# Fitting a nanobody to a Gracilibacillus post-transcriptional regulator

Let's begin with an arginine. It projects from a helix of our target, a post-transcriptional regulator from Gracilibacillus, just ahead of a stripe of leucines. It offers a binder both a charged tip and a long hydrocarbon stem.

Here is the target: MTVKKQVSLWKHELEDVLGSKVNEFKLLDYSKAAPEDVWNCLVDKVWKGDPEKSLHEVVQDIFHLNPNLFMTFLTQQSWRDNNLQESLDALLGNEKTD

And here is our starting nanobody: QLQLVESGGGLVQPGGSLRLSCAASGFIFSYYYMAWVRQPHGKGLEYIATINYNGIRTWYSDSVKGRFTISRDNAKNTLYLQMNSLKPEDTAMYYCARLTFSGDDPTLDYKGQGTQVTVSS

Folding the sequences together gives this model.
């Protein structure tokens, strides 16, 4: 009997799997990879949310995460972060009392 | 239920320090960039600081850079703001906020109830 629940509810059962995936990416010379990067890449690029899945389906998704997709995710985040200050300074605008 | 609950505000003398906390619940805290914003009495909201989802990257407004430090503890679902060298112009209601992105454009999609910080001699 296969239990399905939101992928977020599996997360602390997956620490070793995420660690193993991070080590795989570090062997591919992505030395700054962290478990939260792998998780957030899956949420953003693969699951696009918090769908219900069985534990083995989530493990498969982690294991099959494409290194090129992961690197694209990190590169896009790095570029966004490097340019974010101007957007943050403008975020609230002139919301002062009239 | 999505909640952001700020605490740690109070009255402090100029030059003093305060540490604000924000307890998050009802969402996956570690997926989101988080921010602090403030609202001085009778004025609009002012951006203060942002932190990425794992805490490695931080951004600050010019008004607080060098004096304030944003941090997070994803294991405790808690956001922090260490405020040092406080000035009277730092007096405001301080809000914890969740940041999301539409493409490359940041948006504050949820804001807490706030905690008052008053810097007065």
């Amino acid at each position: 009997m296969t239990v399905k629940k939101q992928v977020s509810l599996w997360k602390h059962e997956l620490e070793d799997v995420l660690g193993s995936k991070v080590n795989e990416f570090k062997l591919l010379d992505y030395s700054k990879a962290a478990p939260e990067d792998v998780w957030n890449c899956l949420v953003d690029k693969v699951w696009k949310g918090d769908p219900e899945k069985s534990l083995h389906e989530v493990v498969q998704d982690i294991f099959h995460l494409n290194p090129n997709l992961f690197m694209t995710f990190l590169t896009q985040q790095s570029w966004r972060d490097n340019n974010l200050q101007e957007s943050l300074d403008a975020l609230l605008g002139n919301e002062k009392t009239d | 239920q999505l909640q952001l609950v700020e605490s740690g505000g109070g009255l402090v003398q100029p030059g003093g320090s305060l540490r604000l906390s924000c307890a998050a619940s009802g969402f996956i805290f570690s997926y989101y960039y988080m921010a602090w914003v403030r609202q001085p009495h009778g004025k609009g909201l002012e951006y203060i600081a942002t932190i990425n989802y794992n805490g490695i990257r931080t951004w600050y407004s010019d008004s607080v850079k060098g004096r304030f430090t944003i941090s997070r503890d994803n294991a405790k679902n808690t956001l922090y703001l260490q405020m040092n060298s406080l000035k009277p112009e730092d007096t405001a209601m301080y809000y914890c906020a969740r940041l999301t992105f539409s493409g490359d454009d940041p948006t504050l999609d949820y804001k807490g109830q706030g905690t008052q910080v008053t810097v007065s001699s």

Every structure I describe, and every gain, loss or tie, is a computational estimate rather than a measurement.

Our arginine is the target's R80, and the stripe is L84, L88, L91 and L92. Another helical stretch presents E36, W39, N40, V43 and D44. In each trial, a script makes substitutions in the best nanobody so far, which I call the template.

## Around R80 and the W39 helix

Trial 1 is Y33L. The binder's Y33 hydrogen-bonds to the target's R80 and D81 and rests against D81 and L84. The variant underperforms badly in silico. No reliable pose emerges, plausibly because leucine lacks both the ring and the hydroxyl that reaches those charged residues.

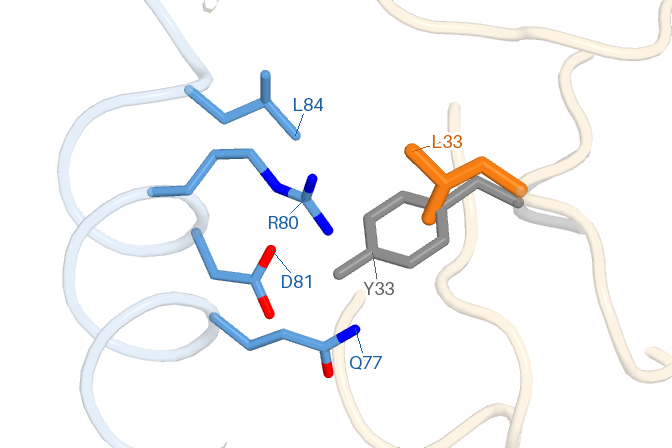
Y33L overlaid on the template's pose, with the old side chain gray, the new one orange, and target residues R80, D81 and L84 blue. Each close-up shows one of several predicted models, with close polar atoms joined by dashes; only those that persist from model to model count as bonds in the text.

Trial 2 pairs Y31L with D104S. The binder's Y31 lies against target N40 and V43, and its D104 against R80. Predicted binding is about the same. L31 adds target W39, while S104 only grazes R80, L84 and S87. Neither original side chain seems essential here.

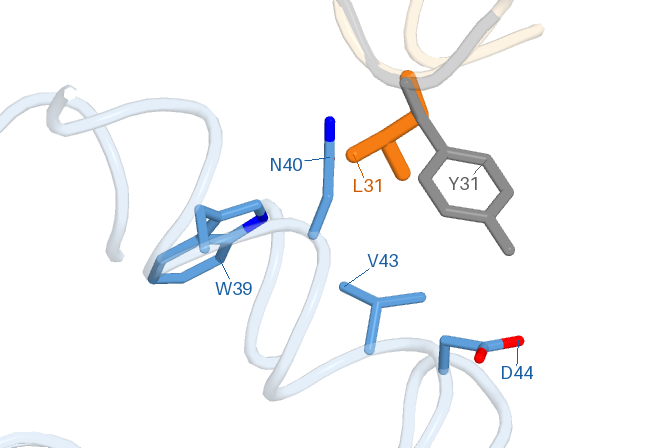
Y31L beside target W39, N40 and V43.

Trial 3, F101G, removes a binder ring that covers target R80 and L84. We expect a much weaker binder. There is no dependable pose, which suggests that covering the arginine's stem and the nearby leucine helps anchor the complex.

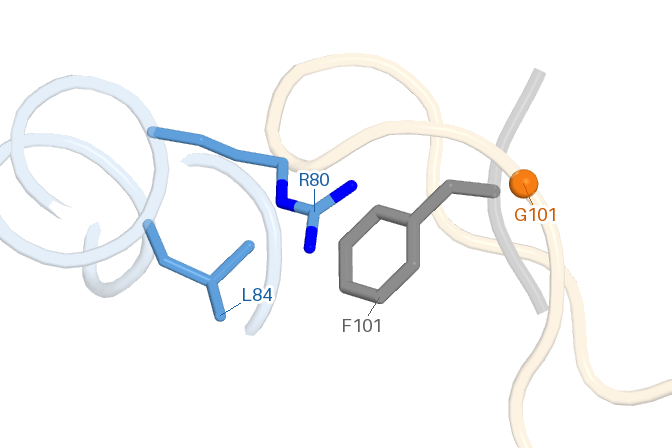
F101G overlaid on the template's pose, near target R80 and L84.

Trial 4 combines Y53W and F101S. The binder's Y53 touches target E36, N40 and Q77 and hydrogen-bonds to D37 and Q77, while F101 covers R80 and L84. In silico, the pair underperforms severely. The pose is again uncertain. Losing the F101 ring could be enough, but we cannot separate the substitutions.

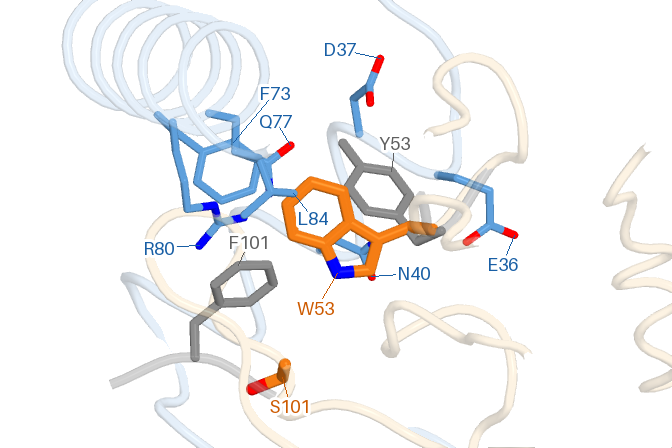
Y53W and F101S overlaid on the template's pose, near target E36, N40, Q77, R80 and L84.

Trial 5 is T58K, at a binder position with no lasting target contact. The computed result is essentially a tie. Lysine finds no steady partner either, which probably explains it.

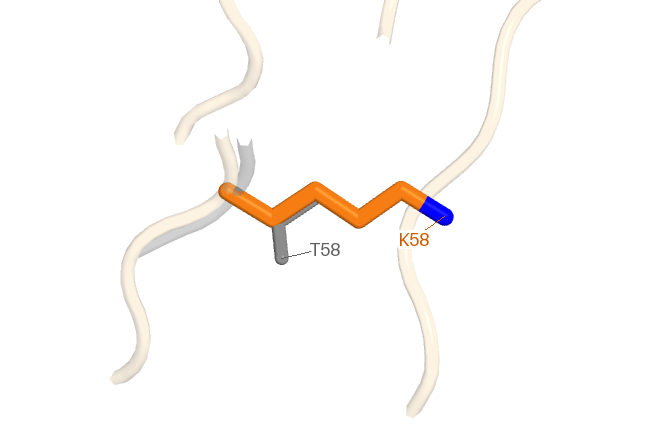
T58K, with no target residue close enough to draw.

## Along W39, N40 and D44

Trial 6 takes Y31L alone, replacing the tyrosine against target N40 and V43. It performs much like the template in silico. Leucine settles against target K11 and W39, apparently trading one modest patch for another. Our template is still the starting design.

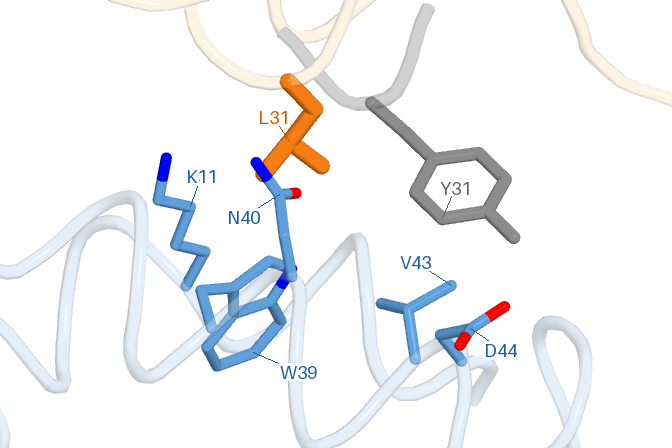
Y31L among target K11, W39, N40 and V43.

Trial 7 is Y53R, replacing the tyrosine bonded to target D37 and Q77. This design is expected to be a much stronger binder, and it becomes the template. R53 leans on target N40 and forms a salt bridge with D44. Pairing those charges likely outweighs the lost tyrosine bonds and a lost bond from binder S30 to target K11.

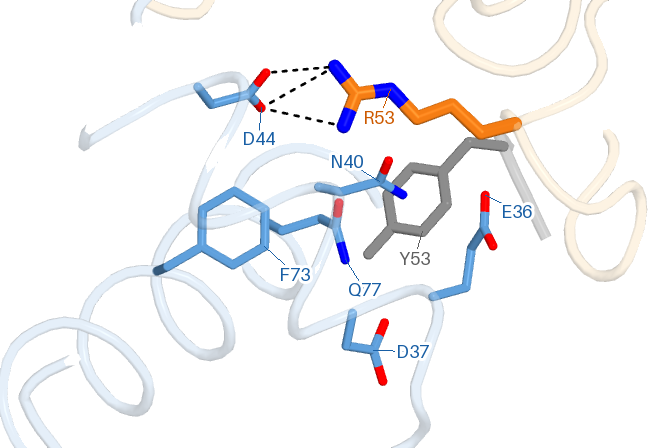
Y53R with target D37, N40, D44 and Q77.

Trial 8 is Y31F. In this template, binder Y31 touches target W39 and V43 and hydrogen-bonds to W39. The variant underperforms in silico. F31 meets target S8 and V43, while binder W59 and L108 lose touch with L88 and L91, respectively. The bond to W39 may help seat this template.

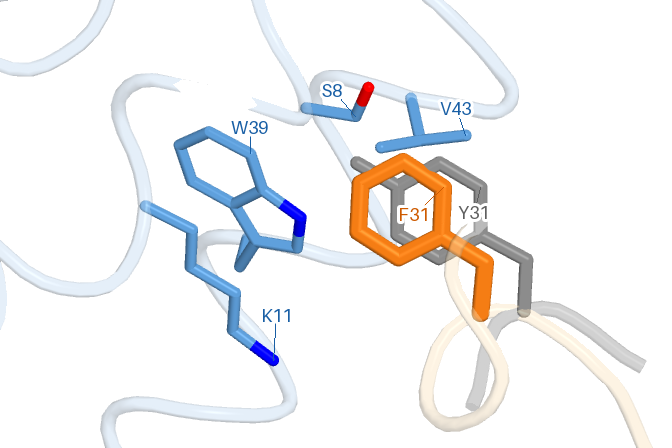
Y31F near target S8, W39 and V43.

## Between R80 and D44

Trial 9, F101Y, adds a hydroxyl to the ring over target R80 and L84. Predicted binding hardly moves, so F101 stays. Y101 touches only R80, and contacts along the leucine stripe reshuffle. Keeping an aromatic ring appears to be enough.

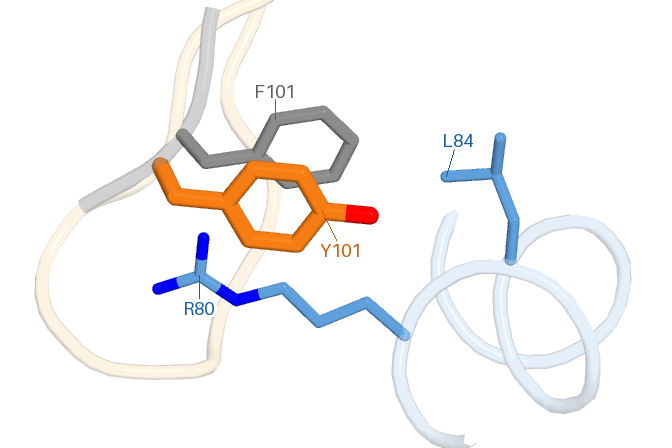
F101Y beside target R80 and L84.

Trial 10 is Y33V, at the tyrosine that engages target R80, D81 and L84. The prediction is a far weaker binder. As with leucine, no convincing pose appears, so hydrophobic character alone seems insufficient here.

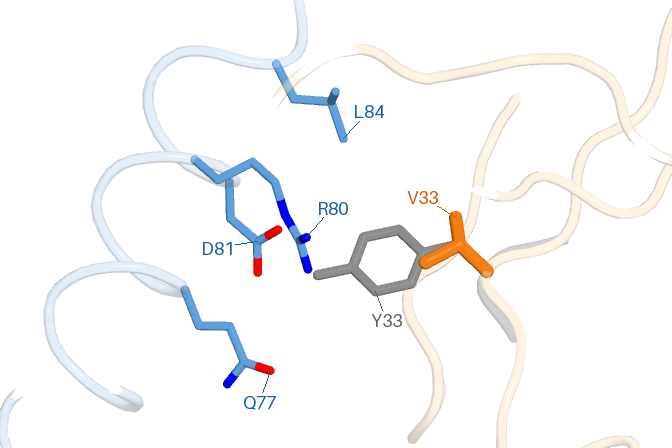
Y33V overlaid on the template's pose, near target R80, D81 and L84.

Trial 11 joins R53H and G103W. Binder R53 contacts target N40 and D44, while G103 just brushes R80. This variant underperforms by a wide margin in silico. H53 hydrogen-bonds to N40 but makes no salt bridge, and W103 scarcely engages R80. I suspect the lost charge pair, though the tryptophan may contribute.

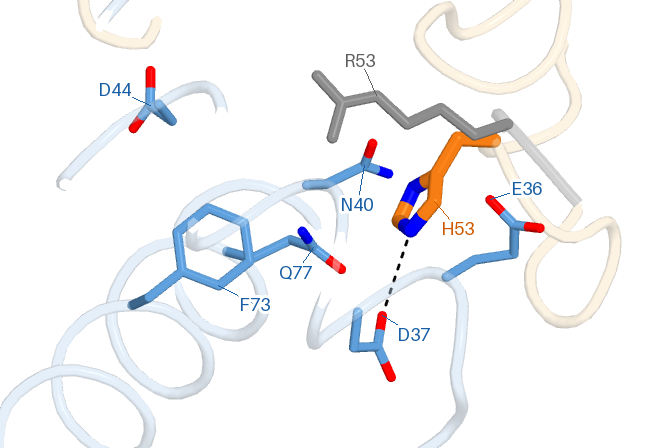
R53H with target E36, N40 and D44.

## The D50 loop and the R80 helix

Trial 12 brings I28T and T50S. Binder I28 skims target S8 and D50, and binder T50 rests on L88. The pair outperforms the template in silico, and both substitutions carry forward. T28 hydrogen-bonds to target D50, while S50 only brushes L84 and L88. Binder Y31 also switches its hydrogen bond from W39 to D50 and picks up S8 and G49. A better polar match to that loop is plausible, but neither substitution is tested alone.

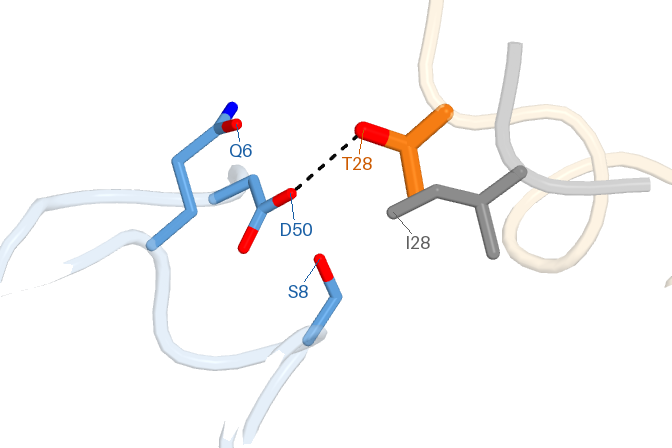
I28T near target Q6, S8 and D50.

Trial 13 is G103H, where the binder's backbone now hydrogen-bonds to target R80. We expect similar binding, and the template stands. H103 keeps that bond, presumably because it needs no particular side chain. Binder D104 gains a salt bridge to R80, without evident benefit.

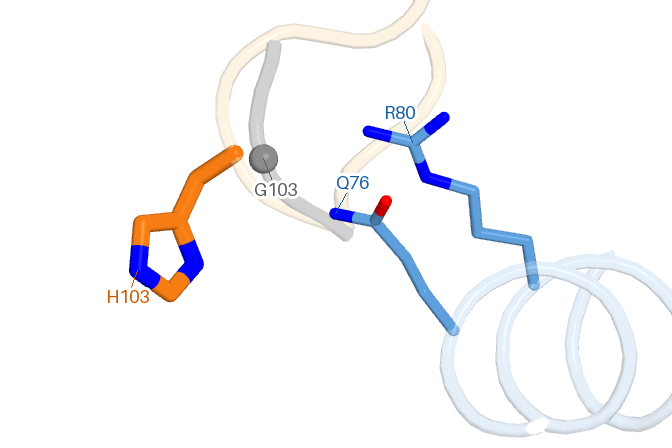
G103H beside target Q76 and R80.

Trial 14, S50M, enlarges a binder residue in light contact with target L84 and L88. In silico, it underperforms heavily. Methionine presses against both leucines, but binder L99 loses L88 and G103 loses its bond to R80. The extra bulk may displace the neighboring binder loop.

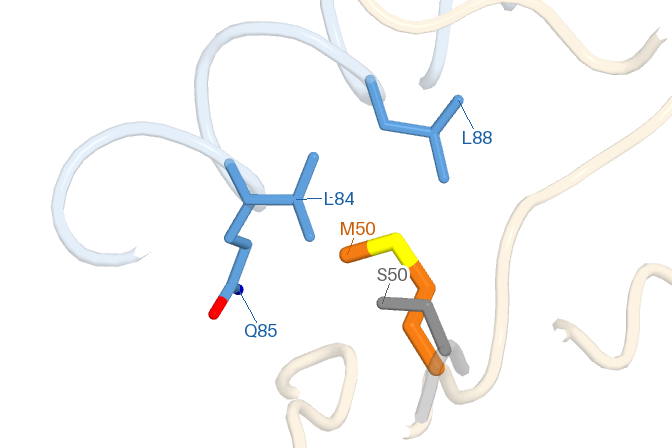
S50M facing target L84, Q85 and L88.

Trial 15 returns to Y31F. The tyrosine now sits against target S8, V43, G49 and D50, hydrogen-bonding to D50. The variant is expected to be a stronger binder and becomes the template. F31 keeps those neighbors without the bond, so contacts alone don't explain the gain. Perhaps the hydroxyl, useful beside W39 in trial 8, costs more to bury here than it repays.

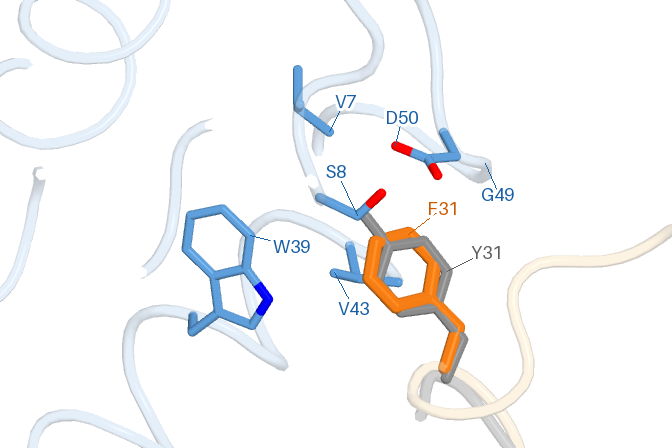
Y31F among target S8, V43, G49 and D50.

## From R80 to Q85

Trial 16 combines R57H and F101Q. Binder R57 touches target D81 and hydrogen-bonds to N82, while F101 covers R80 and L84. The pair underperforms in silico. H57 has no stable partner, and Q101 trades the ring's contacts for a backbone bond to R80. Either loss could be responsible.

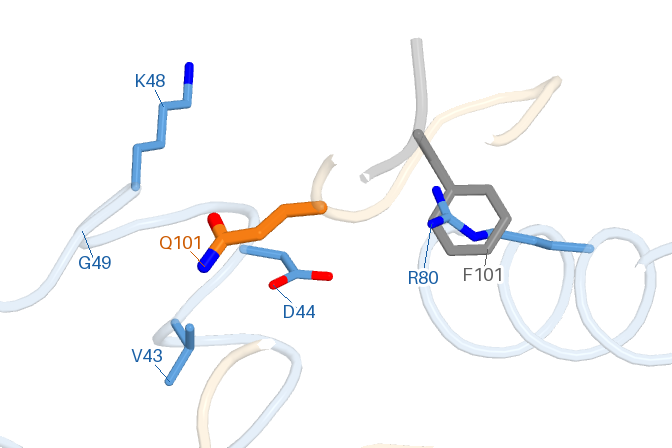
F101Q, with the old binder overlaid on the new pose, near target V43, D44 and R80.

Trial 17 is W59L. Binder W59 spans target D81, L84 and Q85 and hydrogen-bonds to the D81 backbone. We expect a weaker binder. Leucine retains L84 and Q85 but loses D81, and binder R57 loses its bond to N82. The indole's breadth and its NH probably both matter.

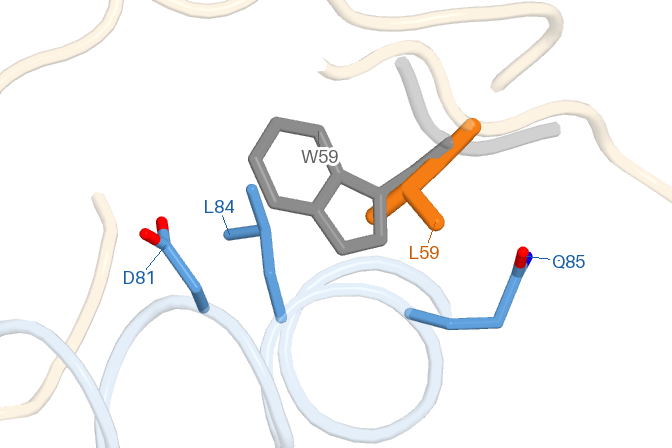
W59L against target D81, L84 and Q85.

## The whole interface

The best design comes from trial 15 and carries I28T, Y31F, T50S and Y53R. It far outperforms the start in silico, with a confidently predicted interface.

Here is its sequence: QLQLVESGGGLVQPGGSLRLSCAASGFTFSFYYMAWVRQPHGKGLEYIASINRNGIRTWYSDSVKGRFTISRDNAKNTLYLQMNSLKPEDTAMYYCARLTFSGDDPTLDYKGQGTQVTVSS

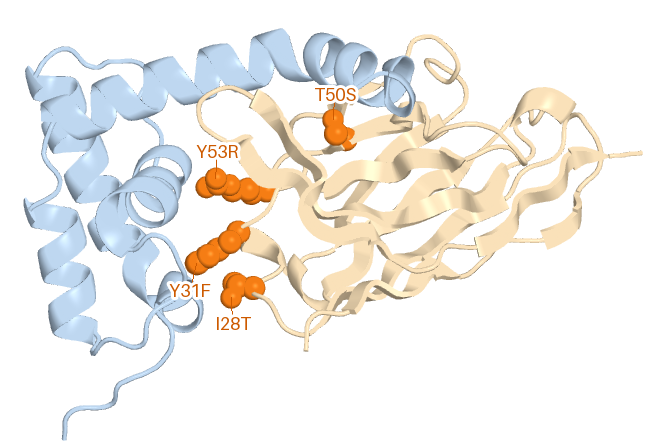
The final complex, with the target pale blue, the binder pale orange, and side chains that differ from the start as orange spheres.

So what does this target want? Around its R80, D81 and L84, the predictions favor aromatic binder residues: tyrosine at 33, tryptophan at 59, and phenylalanine or tyrosine at 101. They favor arginine at 53 to pair with target D44. Binder V37, Y47, L99, P106 and L108 cover the leucine stripe in the model, though no trial varies them.

The predictions also favor threonine at 28 together with serine at 50, and phenylalanine at 31 once that position faces the target's D50 loop. They argue against aliphatic residues at 33 or 59, stripping the ring from 101, and putting methionine's bulk at 50.